# Minibinder design review: Actinospica anti-sigma factor antagonist

The target was an anti-sigma factor antagonist from Actinospica.

Target sequence: MERTREACDEGRHSVTDQITPRLSVTAYEEASVPATVVVAKGDVDLASADHLRTLLLPAIEQGTTVLDLTGVEFCDSSGLRVLMEVDRKARADGASFRLAGPTAPVERLLGLTKAHEVLSVYPDVETALHA

Starting binder sequence: HHHRSSRRLKKLKKKLKKALKRKLEEEGIDISDDDLDEAVDEFFDLVIYVFRYRNGPPADEDDLVKRIEEFLDSMDADEIIELVEIFRRR

In silico complex, binder last:
């Protein structure tokens, strides 16, 4: 591992110089159990939180929903608000909403706000699917 | 009729704002009053939800207020600073 190449030269790919998607959200039906997996990759913030909401709410209406957070390196209060909104909807509907694989920054946010004591959080998607 | 619990929650929100403002001043962090109000509003809504469901429903609104006060009292300066920064970066 060459620290000088990977740390400095490729820095940020000039993404800030262009309009690019900050968050990719896709969903699929799990074959092994009756669940929808929603995969988020990127940052969840004021600009992207509505996109995440758009995929999560319909998934909750279908039943058990697992949000794969392994690709999310940043989540702010806008993202947390969406998670709490979806959790509230799931509880109201008798559905299960499960978070899987939060990264260290996301874990920090959940811990600092104590949201991890209300939201159902698992170390990975496989564990969340069979919870 | 339901004004009692609403008044207590408003009072708690003002208490939260005062505590956060005091902590920010102690740490030398500059924030406008409008930004503080917005952060407090967003933070308060999330805290209310968390502590309403954390260990089952509170027995009453006084119990909910107590849970929130204990949470605020348990935070150290670094945690408060980090929390305010999270809600300020919107």
């Amino acid at each position: 591992m060459e620290r000088t190449r990977e740390a400095c030269d490729e820095g940020r790919h000039s993404v800030t110089d262009q309009i690019t998607p900050r968050l990719s959200v896709t969903a699929y039906e799990e074959a092994s159990v009756p669940a929808t997996v929603v995969v988020a990759k990127g940052d969840v913030d004021l600009a992207s939180a509505d996109h995440l909401r758009t995929l999560l709410l319909p998934a909750i209406e279908q039943g058990t929903t697992v949000l794969d957070l392994t690709g999310v390196e940043f989540c702010d209060s806008s993202g947390l608000r969406v998670l709490m909104e979806v959790d509230r909807k799931a509880r109201a509907d008798g559905a299960s909403f499960r978070l899987a694989g939060p990264t260290a920054p996301v874990e920090r946010l959940l811990g600092l706000t104590k949201a991890h004591e209300v939201l159902s959080v698992y170390p990975d998607v496989e564990t969340a699917l069979h919870a | 009729h339901h004004h009692r619990s609403s008044r207590r929650l408003k009072k708690l929100k003002k208490k939260l704002k005062k505590a956060l403002k005091r902590k920010l001043e102690e740490e030398g962090i500059d924030i406008s009053d409008d930004d503080l109000d917005e952060a407090v509003d967003e933070f308060f809504d999330l805290v209310i939800y968390v502590f309403r469901y954390r260990n089952g429903p509170p027995a009453d609104e006084d119990d909910l207020v107590k849970r929130i006060e204990e949470f605020l009292d348990s935070m150290d300066a670094d945690e408060i600073i980090e929390l305010v920064e999270i809600f300020r970066r919107r």

All structures and binding effects here were computed rather than measured, and may be mistaken.

## 1. Binder positions 45 and 82

Asp45Trp with Glu82Tyr was disfavored by the calculation, leaving the starting design as the current lead. In helix 2, Asp45 had only grazed target Arg81, but Glu82 in helix 4 had formed a salt bridge with target Arg108 and touched target Leu112. The mutant could not be placed reliably, perhaps because of the lost charge pair or the added aromatic bulk.

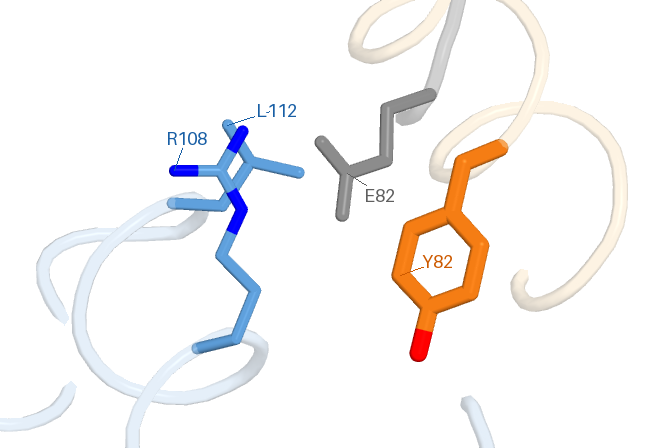
Glu82Tyr beside target Arg108 and Leu112, with the mutant overlaid on the earlier pose, the old side chain gray, the new one orange and target residues blue. These views use one predicted model apiece and draw its polar contacts as dashes; only those that persist from model to model count as bonds in the text.

## 2. Binder positions 49 and 86

Tyr49Asp with Ile86Val left predicted affinity about the same and was not kept. In helix 2, position 49 traded contact with target Met84 and Arg88 for a salt bridge to target Arg81. In helix 4, Val86 retained target Leu109 and added Leu112. Elsewhere, binder Tyr53 gained a hydrogen bond to target Asp87 while binder Val50 lost target Lys114, so gains and losses may have cancelled.

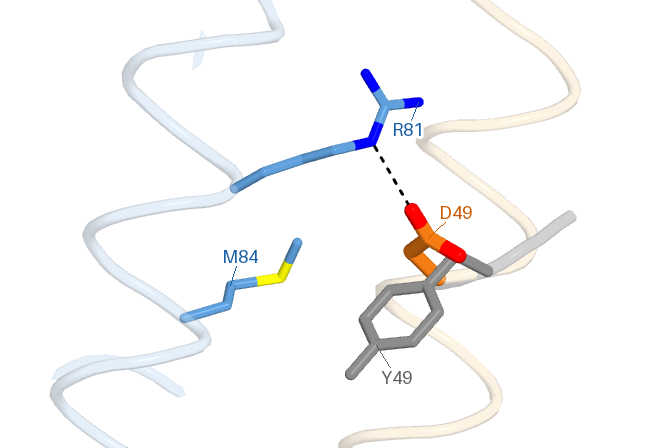
Tyr49Asp with target Arg81 and Met84, the old binder overlaid on the new pose.

## 3. Binder positions 42 and 46

Glu42Asp and Leu46Glu together were expected to reduce affinity and were dropped. On helix 2, Glu42 had hydrogen-bonded to target Ser77 and paired with target Arg81, while Leu46 had rested against target Leu80. No dependable binding arrangement emerged for the mutant. The shorter aspartate may have fallen short of its partners, and glutamate probably suited a hydrophobic neighbor poorly.

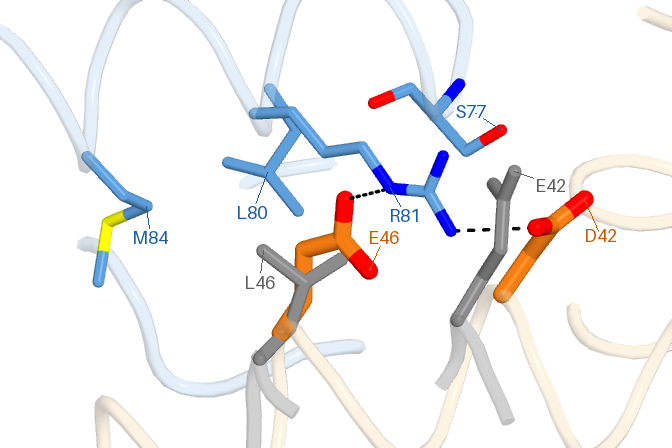
Leu46Glu and Glu42Asp with target Ser77, Leu80, Arg81 and Met84.

## 4. Binder positions 50 and 53

The calculation disfavored Val50Tyr with Tyr53Phe, so the current lead stood. Val50 had nestled among target Met84, Lys114, Ala115 and Val118. Tyrosine gained a hydrogen bond to target Glu117 but lost Met84 and Ala115, suggesting that it was too large for that spot. Phe53 kept target Val118 and added Met84 and Arg88, while the distant binder Ile86 lost target Leu109.

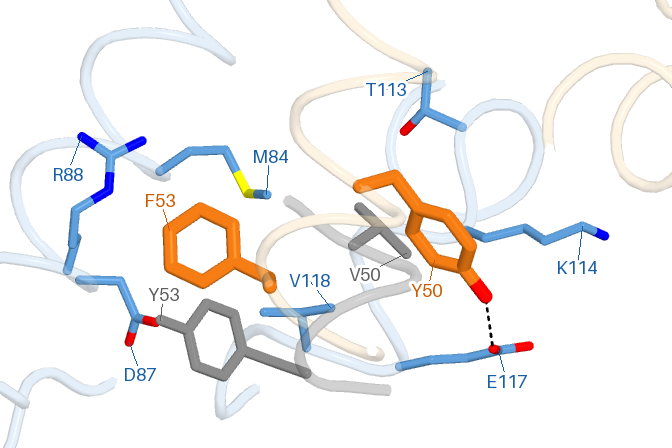
Val50Tyr and Tyr53Phe amid target Met84, Arg88, Lys114, Glu117 and Val118.

## 5. Binder positions 49 and 52

Tyr49Glu with Arg52Lys was neither favored nor disfavored, and was set aside. Glu49 left target Met84 and Arg88 to lie against target Arg81, without the salt bridge aspartate had made. Neither side chain at position 52 engaged the target consistently. Binder Tyr53 gained a hydrogen bond to target Asp87, but binder Glu42 came near target Asp76, a repulsion that may have offset it.

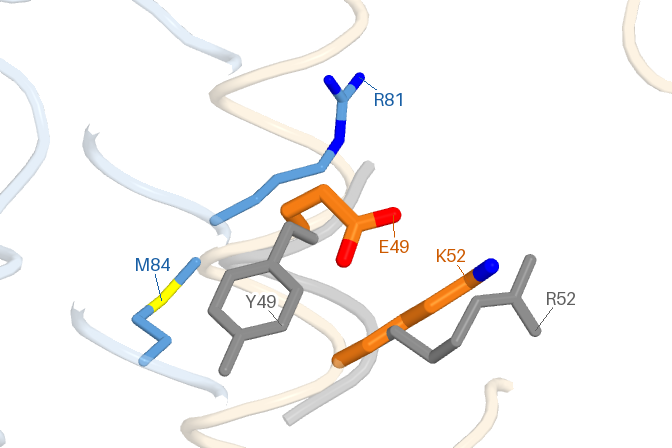
Tyr49Glu and Arg52Lys with target Arg81 and Met84, the old binder overlaid on the new pose.

## 6. Binder positions 42 and 54

Reduced affinity was predicted for Glu42Trp with Arg54His, and both were discarded. Glu42 had engaged target Ser77 and Arg81, and Arg54, farther along helix 2, had formed a salt bridge with target Glu117. The mutant's placement was uncertain. Tryptophan and a mostly neutral histidine would be poor substitutes in those charge pairs, though their effects were not separated.

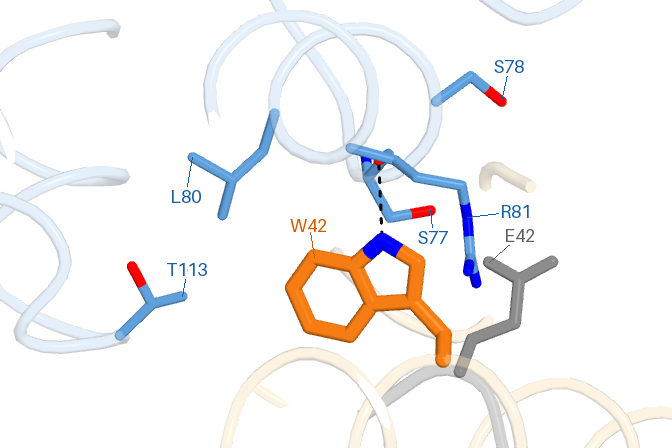
Glu42Trp with target Ser77, Ser78, Leu80, Arg81 and Thr113.

## 7. Binder positions 49 and 71

Tyr49Asp with Phe71Val was favored by the calculation and became the current lead. Asp49 again exchanged target Met84 and Arg88 for a salt bridge to Arg81, while the smaller Val71 in helix 3 still met target Lys114. Binder Tyr53 picked up target Met84 and a hydrogen bond to target Asp87, although binder Val50 lost target Lys114 and binder Glu82 lost target Leu112. Tyr49Asp had been neutral alongside Ile86Val, so the accompanying mutation seemed to matter, for reasons the contacts left unclear.

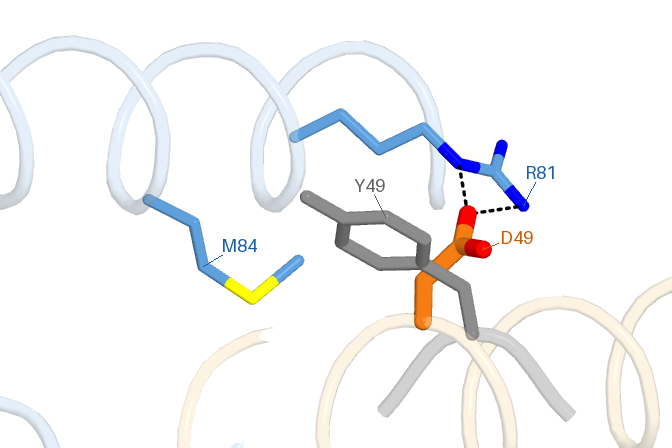
Tyr49Asp beside target Arg81 and Met84, the old binder superimposed on the new pose.

## 8. Binder positions 42 and 89

The mutant carrying Glu42Arg and Arg89Gln was expected to reduce affinity and went no further. Arg42 lost the hydrogen bond to target Ser77 and the salt bridge to target Arg81. In the binder's terminal loop, Gln89 gave up a salt bridge with target Asp43 and contact with target Phe74. Placing a positive charge near target Arg81 was a plausible cause.

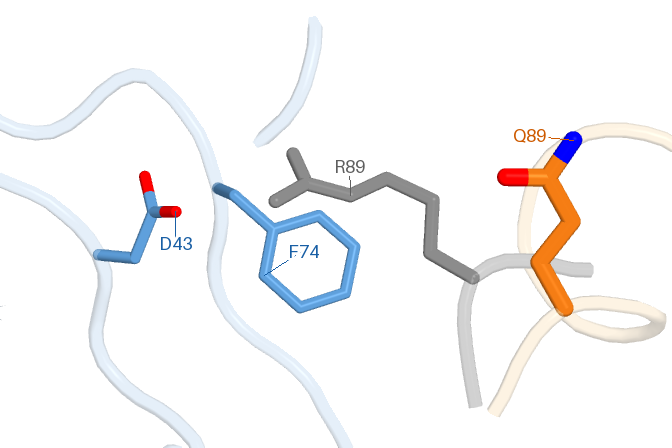
Arg89Gln with target Asp43 and Phe74.

## 9. Binder positions 75 and 89

Met75Ala with Arg89Val made little difference to the calculation, and the current lead stayed. These loop positions both disengaged, Ala75 from target Leu112 and Val89 from target Asp43 and Phe74. The contacts of binder Arg89 therefore looked dispensable, which pointed toward Glu42Arg as the previous mutant's main liability without proving it.

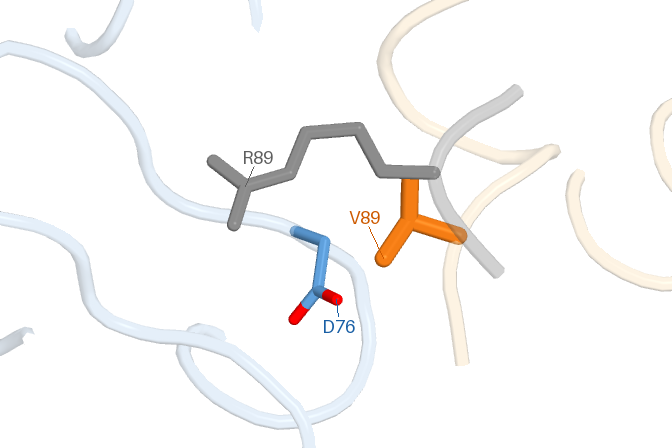
Arg89Val with target Asp76, the old binder overlaid on the new pose.

## 10. Binder positions 54 and 69

Predicted affinity held roughly steady with Arg54Met and Glu69Arg, and neither was adopted. Met54 stayed against target Val118 but lost the salt bridge to target Glu117, hinting that nonpolar contact could suffice here. Position 69 in helix 3 had no lasting target contact either way. Binder Tyr53 exchanged target Met84 for a hydrogen bond to the backbone of target Arg88.

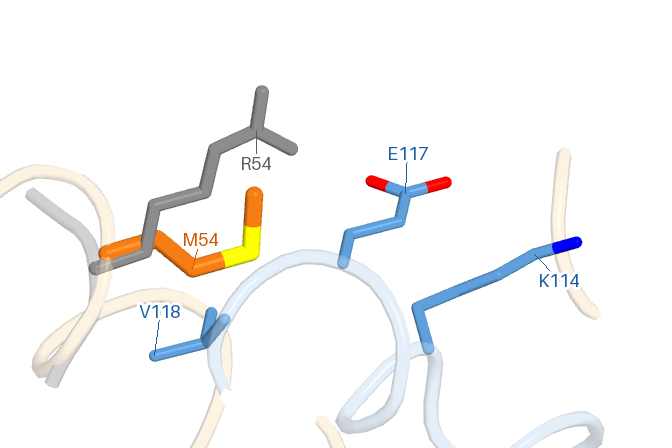
Arg54Met with target Lys114, Glu117 and Val118.

## 11. Binder positions 57 and 82

Pro57Asp with Glu82Asp was expected to enhance affinity, and this mutant became the current lead. Loop position 57 had no persistent target partner before or after, and Asp82 preserved glutamate's contact and salt bridge with target Arg108. The contacts did not explain the gain, although a shorter acid has less flexibility to lose on binding.

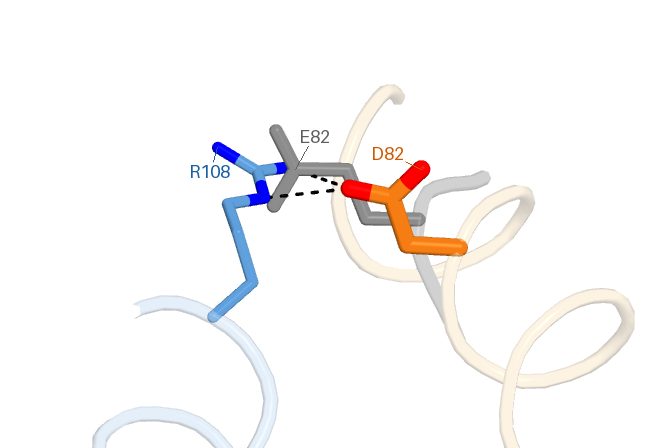
Glu82Asp beside target Arg108.

## 12. Binder positions 47 and 79

The calculation favored Val47Leu with Glu79Asp, and both joined the current lead. Leu47 in helix 2 touched target Thr113 as valine had, and Asp79 in helix 4 remained against target Leu112. Binder Arg67 lost contact with target Lys114. Leucine may have filled the space beside the threonine more fully, but no new partner accounted for the result.

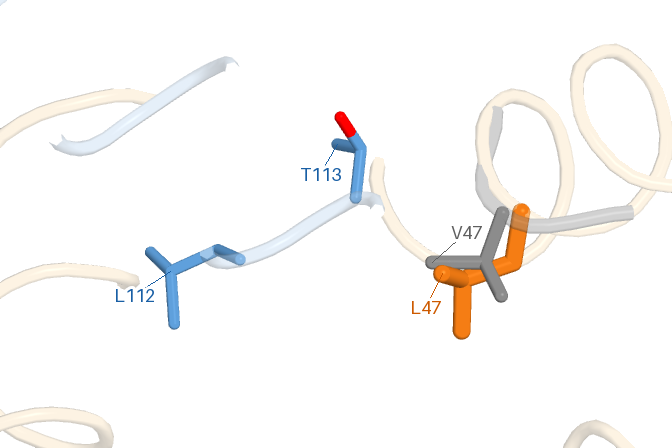
Val47Leu with target Leu112 and Thr113.

## 13. Binder positions 43 and 83

For Phe43Tyr with Leu83Ile, the prediction was enhanced affinity, making this mutant the current lead. Tyr43 in helix 2 kept its ring against target Leu112 and added a hydrogen bond to that residue's backbone, which phenylalanine's side chain cannot do. In helix 4, Ile83 settled against the same leucine, which Leu83 had only brushed. Binder Asp79 also gained a salt bridge to target Arg108. A closer fit around target Leu112 probably helped, though neither mutation was tested alone.

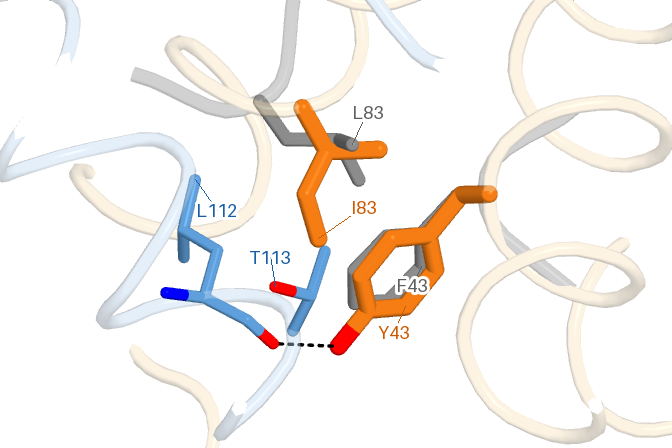
Phe43Tyr and Leu83Ile with target Leu112 and Thr113.

## 14. Binder positions 46 and 54

Leu46Ile with Arg54Lys came out about level with the current lead and was not retained. Ile46 preserved leucine's contacts with target Ser77, Leu80, Arg81 and Thr113, as suited a similarly sized hydrophobic residue. Lys54 kept target Val118 without the salt bridge to target Glu117, and binder Phe51 lost target Lys114. That salt bridge again appeared optional.

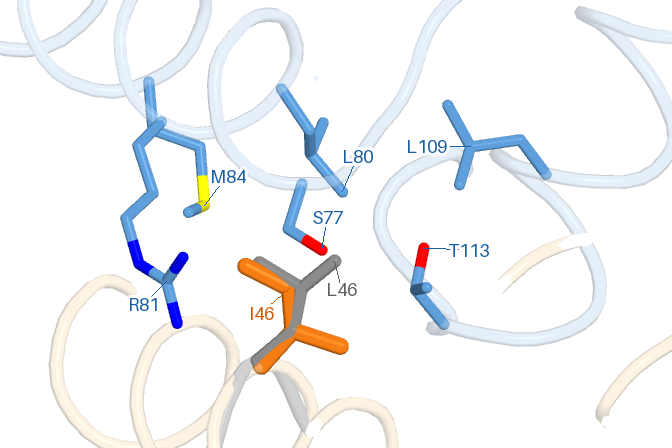
Leu46Ile among target Ser77, Leu80, Arg81, Met84, Leu109 and Thr113.

## 15. Binder positions 53 and 83

No clear change in affinity was expected from Tyr53Trp with Ile83Val, so the current lead remained. Tyr53 had hydrogen-bonded to target Asp87 and Arg91 and leaned on Asp87, Arg88 and Val118. Trp53 instead hydrogen-bonded to the backbone of target Met84 and lay against Met84, Glu85 and Arg88, apparently a comparable arrangement. The smaller Val83 still reached target Leu112.

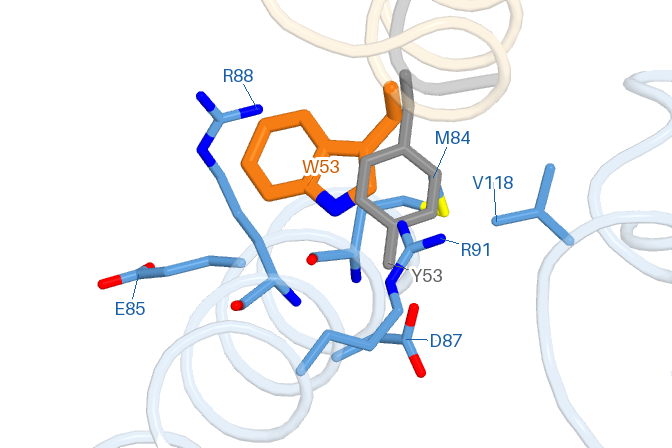
Tyr53Trp with target Met84, Glu85, Asp87, Arg88, Arg91 and Val118.

## 16. Binder positions 51 and 78

The calculation was indifferent to Phe51Tyr with Asp78Glu, and neither was carried forward. Tyr51 in helix 2 lost phenylalanine's contact with target Lys114, while either acid at position 78 in helix 4 only skimmed target Arg108. Both positions seemed peripheral.

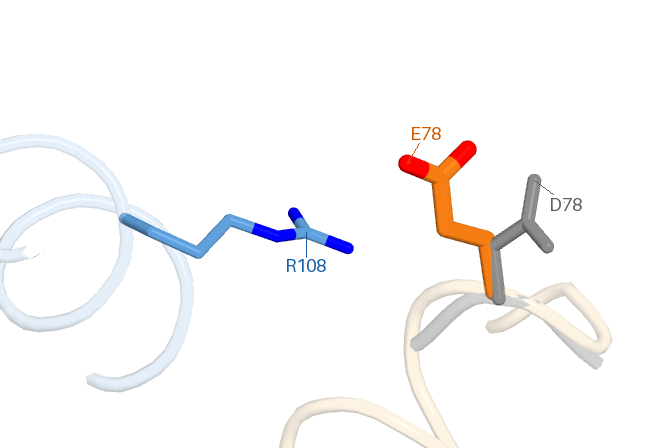
Asp78Glu beside target Arg108.

## The final design and what the predictions favored

The best design was mutant 13, which carried Phe43Tyr, Val47Leu, Tyr49Asp, Pro57Asp, Phe71Val, Glu79Asp, Glu82Asp and Leu83Ile. The calculation favored it over the start by a wide margin and modelled its interface with confidence.

Final binder sequence: HHHRSSRRLKKLKKKLKKALKRKLEEEGIDISDDDLDEAVDEYFDLLIDVFRYRNGDPADEDDLVKRIEEVLDSMDADDIIDIVEIFRRR

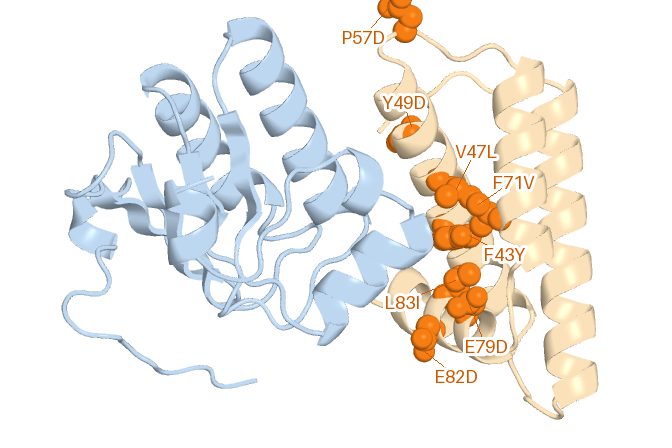
The final complex, with the target pale blue, the binder pale orange and side chains that differ from the start as orange spheres.

The predictions favored a hydrophobic center bordered by acids, although paired mutations made each position's role an inference. In the center, binder Tyr43 and aliphatic Ile83 met target Leu112, with the tyrosine also hydrogen-bonding to its backbone. Leucine or isoleucine at binder position 46, Leu47 and a compact Val50 covered target Leu80, Met84, Thr113 and Ala115. Nearby, binder Val71 met target Lys114, and binder Phe87 met target Leu109 and Thr113.

At the border, the favored design set binder Glu42 against target Ser77, Asp49 against target Arg81, and Asp79 and Asp82 against target Arg108. An aromatic residue able to hydrogen-bond suited binder position 53, whereas salt bridges from binder positions 54 and 89 seemed expendable. The predictions argued against combinations that put a charge at binder position 46, placed a bulky aromatic at 50 or at 45 and 82, or replaced Glu42.